Biochemist: What are we starting from?

Structural biologist: A nanobody against the N-terminal region of a Pasteurellaceae phage integrase, numbered sequentially rather than by an antibody scheme.

Target: MRDLVYSVSVLCKHNKDGSFGTAAERHKSLKSAMQAISDAGYGIRDVKQLKGKHIRFLVEKWKSDPNLSIGTIKNRMSHLRWLAERIGNPRIVERSNSSYAIKNRKYVDNIPIKLKTSLWSV

Starting nanobody: QVQLVESGGGLVQPGGSLRLSCAASGSTSNPFFRGWYRQAPGKQRELVAHIFSSGTTDYADSVKGRFTISRDNAKNTVYLQMNSLKPEDTAVYYCNELSPSSFDGFGYPNNDGYSWGQGTQVTVSS

The two are predicted to dock like this:
Amino acid sequence: MRDLVYSVSVLCKHNKDGSFGTAAERHKSLKSAMQAISDAGYGIRDVKQLKGKHIRFLVEKWKSDPNLSIGTIKNRMSHLRWLAERIGNPRIVERSNSSYAIKNRKYVDNIPIKLKTSLWSV
Amino acid sequence: QVQLVESGGGLVQPGGSLRLSCAASGSTSNPFFRGWYRQAPGKQRELVAHIFSSGTTDYADSVKGRFTISRDNAKNTVYLQMNSLKPEDTAVYYCNELSPSSFDGFGYPNNDGYSWGQGTQVTVSS
């Protein structure tokens, strides 16, 4: 079956920039991201169909996860920018992480995970 | 395990409005988001709207400007306000939520993290 995850896997296999470890980490990160978009029901099957709203979906999902560090999110954003360049559509990802409110959140990240995740119970 | 129950569906004339509710009960563990989906006869289920824990919202292009997703955290309930309804909005509407997996450190649960409601019928007669 040709789906969004397959589409990104093909692209990653044909673009092995950087060390083996860097390329492998990027590949896994992008596969997981494409799976999340597909599972959310956006109905796209090819990475060339990615739009800014798919990127915003991923960022909001990651920002909601109390177990993800800002550093991990920034690494994933760098992988998405790499992907956007390879599909010829860099504008789907905002140039600055601050446009997604992905700033240094050390004081926010010092809040116990239980308190952060209880936003739905307030 | 969370239980999601939709309500508020019904029959409405074109141009009318409906408000759907999705009440969550049971053990909900900090969802990444809740969403509304719809499935018309003979079509695949499609995304309508999301609301994230941050309060940020996202909409399908076909409903943007007409539908509004919102929440009441005290009631653990998410709403879909549907205005300017059209016959093509006729579908079974489902709510869902995605919650983090309790075991893995990737922060990226697969299909195992989704919970779905049973659906409520919305019919817009032409």

Every structure and outcome here is a model's prediction, not a measurement. The binder's CDR1 and CDR2 lie against the target helix bearing F57, E60, K61 and S64, with CDR1 also reaching target W120. Its framework meets target A40, Y42 and K53.

Biochemist: What does T56Y do in the binder's CDR2?

Structural biologist: It is predicted to bind better. Threonine hydrogen-bonds to target E60. Tyrosine gives that up but rests against both E60 and R56, and a ring lying along their long side chains plausibly buries more surface. Binder F52 also gains target K61, and the binder's Y59 backbone bonds to target K53. This becomes the working design.

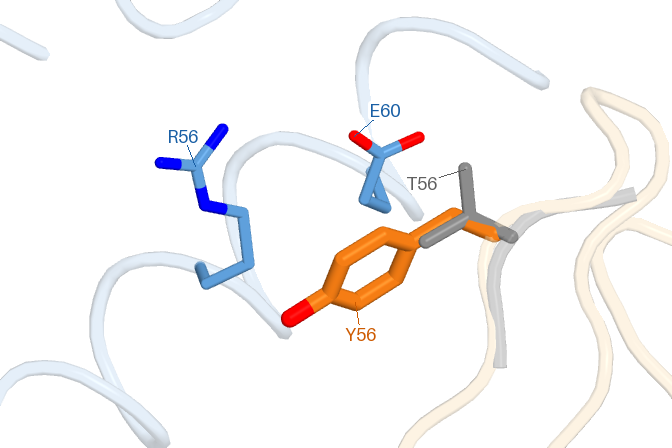
T56Y beside target R56 and E60, with the old side chain gray, the new one orange and target residues blue. Here and below, any dashes link polar atoms that lie close in one sampled model; the text counts only contacts that most of the models share.

Biochemist: And D58E, also in CDR2?

Structural biologist: Predicted binding is much worse. Aspartate hydrogen-bonds to target Y42, while glutamate lies against target K53 instead. The pose shifts and the Y59 backbone bond goes. The charge is unchanged, so the extra carbon probably misplaces the carboxylate.

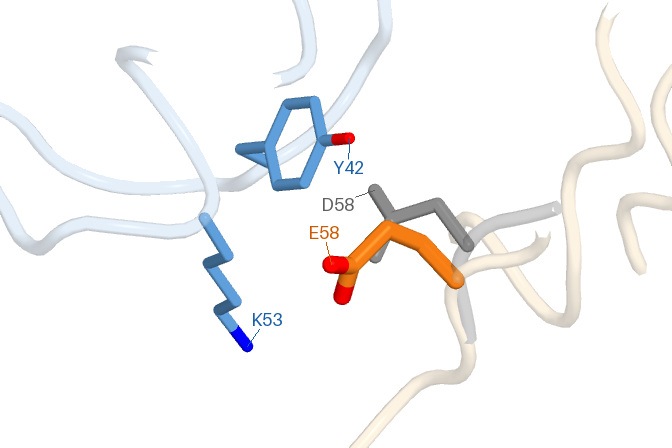
D58E with target Y42 and K53.

Biochemist: What about L98R in CDR3?

Structural biologist: It is predicted to bind about as well. Leucine touches target K61, whereas arginine meets target A40 in a shifted pose. Binder F32 and H50 both gain and lose contacts, which may cancel out. Leucine stays.

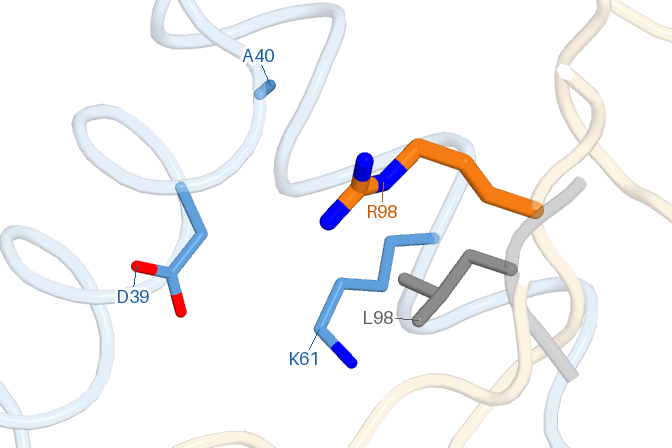
L98R with target D39, A40 and K61.

Biochemist: Suppose CDR2 takes H50F+D58M.

Structural biologist: Predicted binding hardly changes. Phenylalanine covers target Y42 and F57 as histidine does. Methionine gives up the bond to Y42 but lies along target K53, R56 and F57, while binder S54 and Y59 lose their hydrogen bonds. Nonpolar contact may offset the polar losses, though the two changes can't be separated. Neither is kept.

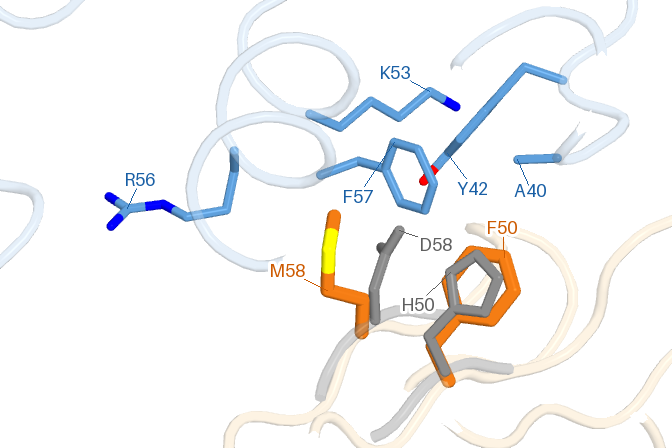
H50F+D58M with target A40, Y42, K53, R56 and F57.

Biochemist: How does P109T in CDR3 fare?

Structural biologist: This mutant is predicted to bind worse. Neither residue touches the target steadily, yet the pose moves, and binder P31 and R34 leave target W120. Proline restricts the backbone, so it may be holding the loop's shape.

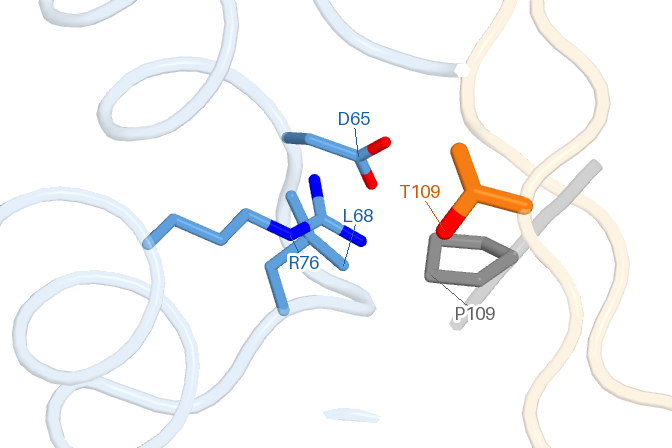
P109T with target D65, L68 and R76.

Biochemist: And G107Q+N111Y in the same loop?

Structural biologist: Also worse, by prediction. Neither position has a stable target contact before or after, but the binder shifts, losing the same W120 contacts and the one between its F32 and target D65. The effect looks indirect, and either change could cause it.

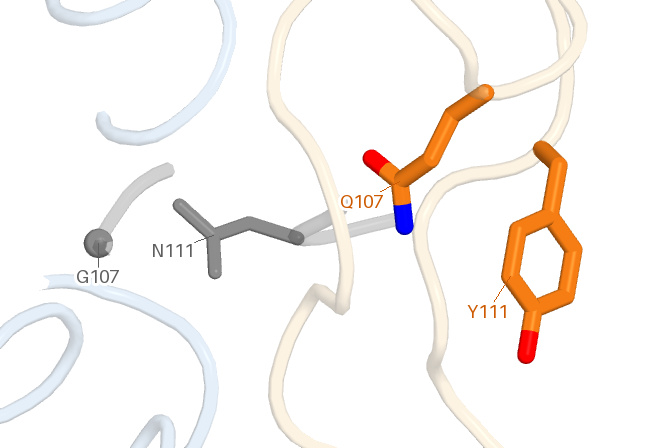
G107Q+N111Y, with the old binder overlaid on the new pose and no target residue near enough to draw.

Biochemist: What happens with F33A+S53I, across CDR1 and CDR2?

Structural biologist: The pair is predicted to bind better. Phenylalanine sits against target F57, while alanine only grazes target W120. Serine bonds to target S64 and touches L119; isoleucine drops the bond and nestles against L119 and W120, a natural hydrophobic match. As the pose shifts, binder F32 takes up target F57 and E60, and binder N30 reaches target P66, although binder Y56 leaves E60. Removing one ring may make room for its neighbor, but neither change can be credited alone. Both join the working design.

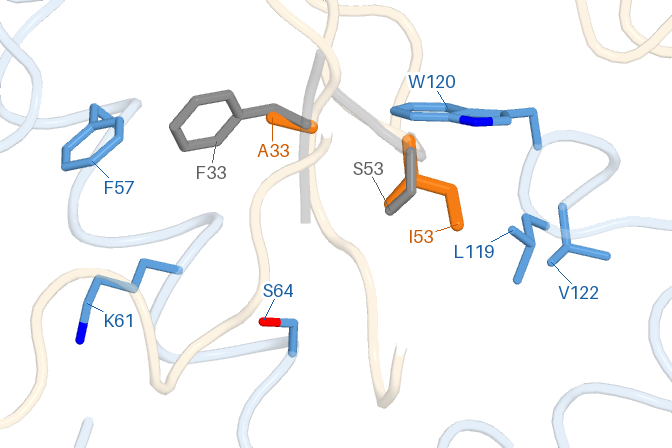
F33A+S53I with target F57, K61, S64, L119, W120 and V122.

Biochemist: From there, what about A33Q+Y59F?

Structural biologist: It is predicted to bind far worse. Glutamine only brushes target F57 and W120, and F59 keeps the backbone bond to target K53. The pose changes, pulling binder F32 off target F57 and binder N30 off target P66. Added bulk at 33 could be responsible, but so could the missing hydroxyl at 59.

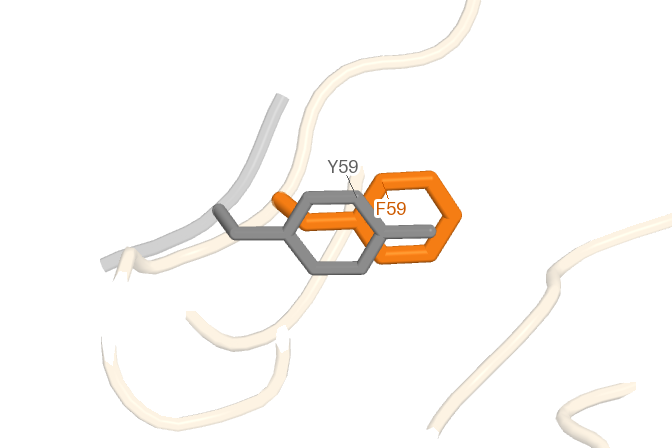
Y59F, with no target residue near enough to draw.

Biochemist: And P100E+F103Y in CDR3?

Structural biologist: Predicted binding is far worse here too. Proline rests on target S64 and D65. Glutamate forms a salt bridge with target K61 but sits close to the equally negative D65. Position 103 goes from no steady contact to skimming target N67, and the pose moves. Repulsion or lost rigidity may outweigh the salt bridge, though the tyrosine could contribute.

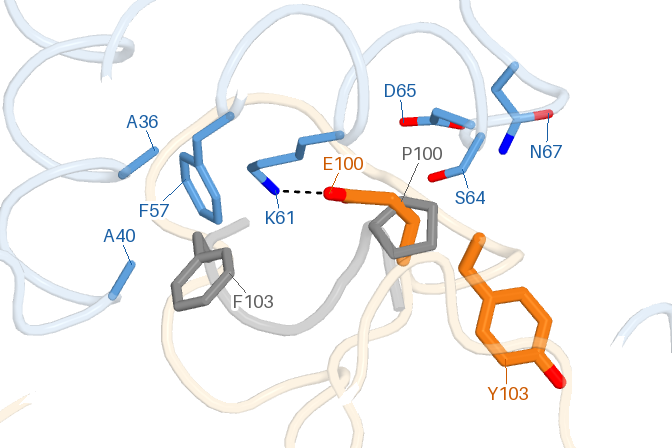
P100E+F103Y with target A36, A40, F57, K61, S64, D65 and N67.

Biochemist: What does L98F give?

Structural biologist: A mutant predicted to bind much worse. In the working design leucine now lies against target F57, whereas phenylalanine finds no lasting partner, and binder N30 loses target P66. The rigid ring may fit poorly where leucine or, in the earlier pose, flexible arginine can settle.

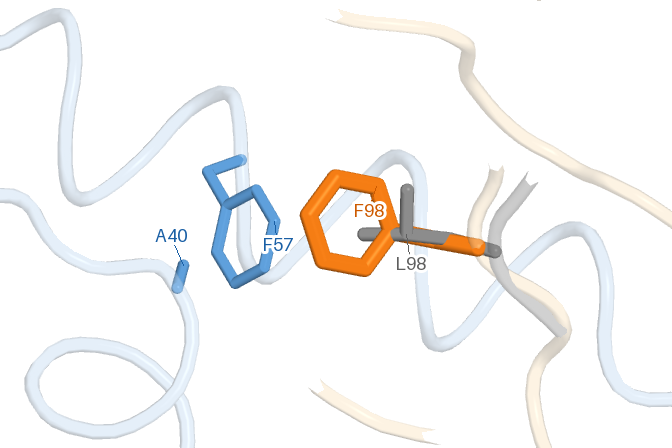
L98F with target A40 and F57.

Biochemist: How about S54T in CDR2?

Structural biologist: It is predicted to bind much the same. Threonine keeps serine's hydrogen bond to target E60 and adds some packing there, with no evident benefit. Serine stays.

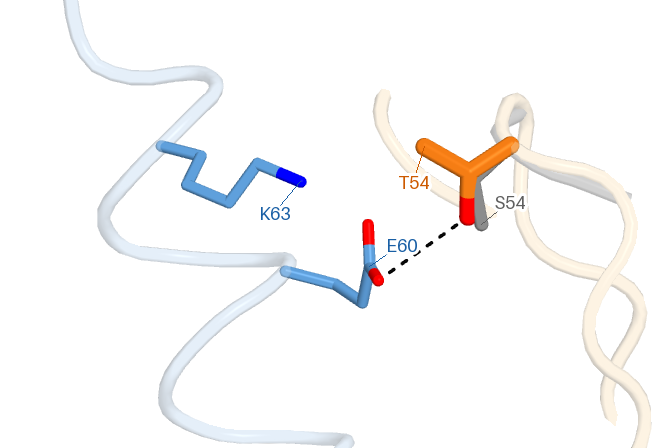
S54T with target E60 and K63, the old binder overlaid on the new pose.

Biochemist: And A33L+F103Y?

Structural biologist: The prediction is worse binding. Leucine trades alanine's glancing contact with target W120 for one with F57, and tyrosine gains a hydrogen bond to target D65. But the pose shifts, and again binder F32 loses target F57 and binder N30 loses target P66. That echoes the glutamine mutant and suggests 33 should stay small in this pose, though neither substitution appears alone.

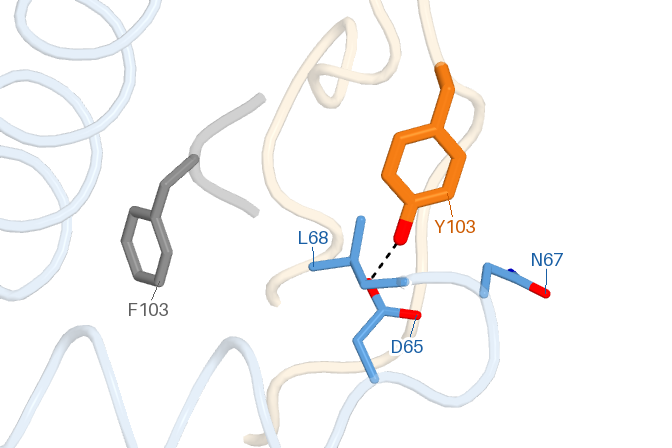
F103Y with target D65, N67 and L68, the old binder overlaid on the new pose.

Biochemist: What about S27G in CDR1?

Structural biologist: It is predicted to bind worse. Neither residue contacts the target consistently, but nearby binder N30 comes off target P66. Glycine may loosen the loop.

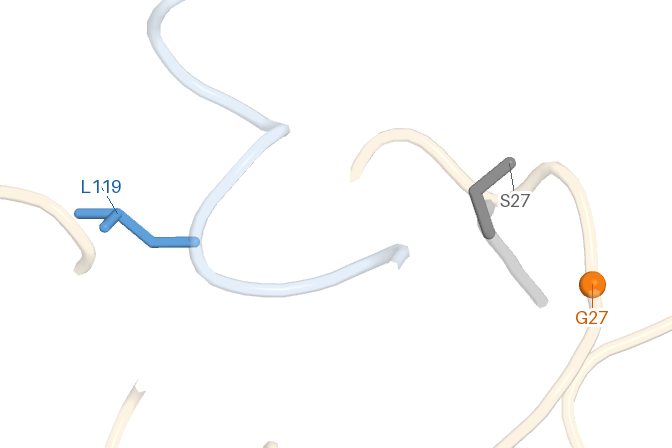
S27G with target L119.

Biochemist: What comes of D58F+Y59W?

Structural biologist: Much worse predicted binding. Phenylalanine touches target Y42 and K53 as aspartate now does, but cannot hydrogen-bond to Y42. Tryptophan barely reaches K53, and the backbone bond at 59 disappears. Either loss could matter.

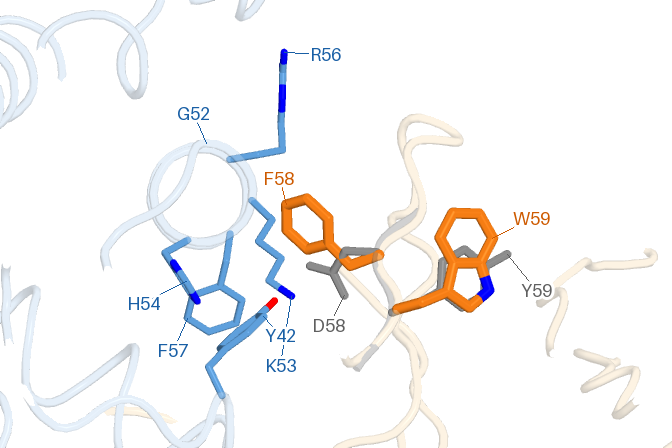
D58F+Y59W with target Y42, G52, K53, H54, R56 and F57.

Biochemist: And D58G?

Structural biologist: That is also predicted to bind far worse. Without a side chain, the position loses both target Y42 and K53, and the pose shifts.

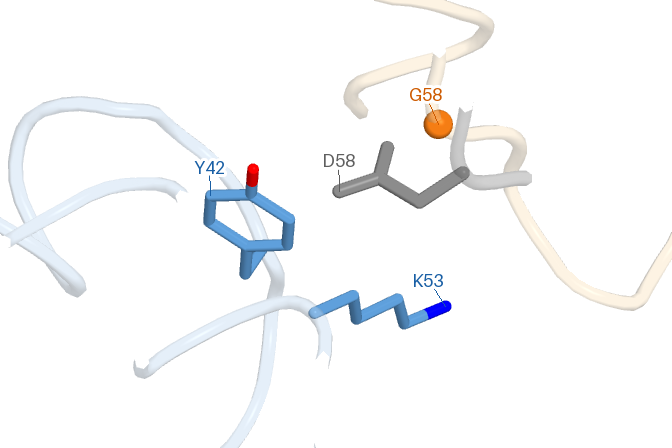
D58G with target Y42 and K53.

Biochemist: How does S54N compare?

Structural biologist: Predicted binding is essentially unchanged. Asparagine also bonds to target E60, so any of these small hydrogen-bond donors seems to serve. The working design keeps serine.

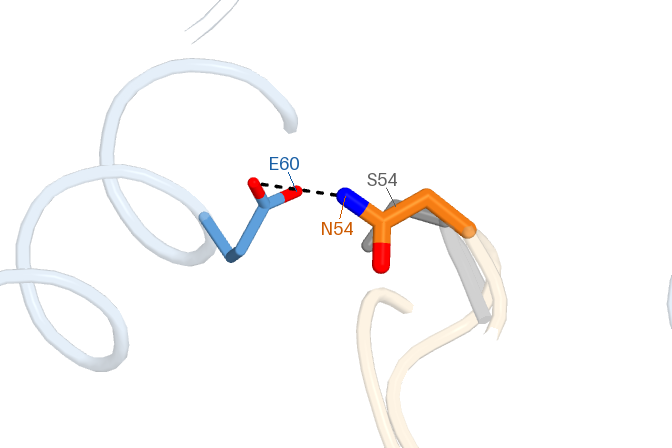
S54N with target E60.

Biochemist: What about Y56E+L98R?

Structural biologist: It is predicted to bind far worse, and the model cannot place the binder reliably. Tyrosine on target R56 and leucine on target F57 are both replaced by charged residues. Glutamate near target E60 might be repelled, but no new contact can be trusted, and arginine's earlier tolerance may not carry over to this design.

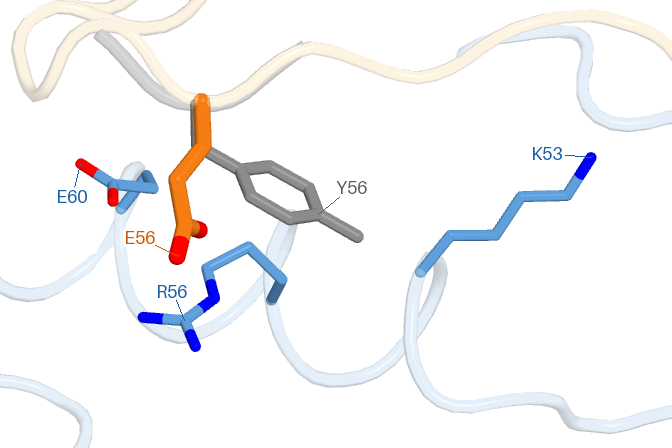
Y56E with target K53, R56 and E60, the mutant overlaid on the earlier design's pose.

Biochemist: And D58I?

Structural biologist: Predicted binding is much worse. Isoleucine still touches target Y42 and K53 but offers neither a hydrogen bond nor a charge. Packing on those two alone seems insufficient. Only methionine, with its wider contacts and alongside H50F in the earlier design, replaces aspartate without a penalty.

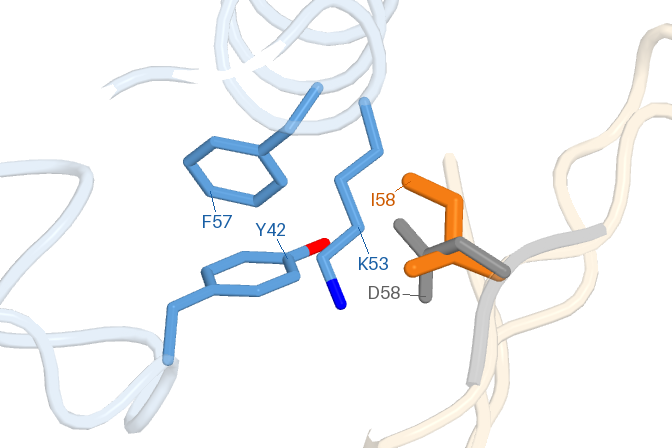
D58I with target Y42, K53 and F57.

Biochemist: Which design comes out best?

Structural biologist: The one carrying F33A+S53I+T56Y. It is predicted to bind far better than the start, with a confidently modelled interface.

Final nanobody: QVQLVESGGGLVQPGGSLRLSCAASGSTSNPFARGWYRQAPGKQRELVAHIFISGYTDYADSVKGRFTISRDNAKNTVYLQMNSLKPEDTAVYYCNELSPSSFDGFGYPNNDGYSWGQGTQVTVSS

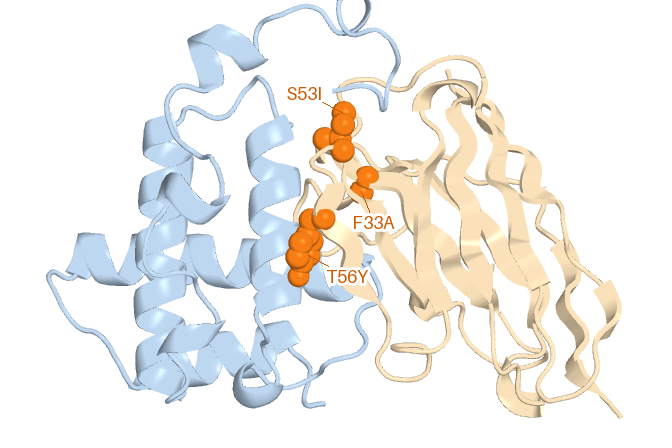
The final complex, target pale blue and binder pale orange, with side chains that differ from the start as orange spheres.

Biochemist: So what does this target want from a binder?

Structural biologist: The predictions favor nonpolar cover for target F57, supplied by binder F32, H50, F52 and L98. They favor tyrosine at binder 56 against target R56, and isoleucine at 53 against target L119 and W120, paired with alanine at 33. Among the polar contacts, they favor aspartate at binder 58, bonded to target Y42 and beside K53, and a small donor at 54 for target E60. The binder's Y59 backbone bonds to target K53, its Y37 to the backbone of target A40, and its D61 forms salt bridges with target K51 and K53, though Y37 and D61 are never varied.

They argue against a ring at binder 98 and most replacements at 58. Less certainly, since these changes come in pairs, they disfavor bulk at 33 and acids at 56 or 100, near target E60 and D65. They also favor leaving loop residues such as binder S27 and P109 alone, since a position that doesn't touch the target can still shape the contacts of those that do.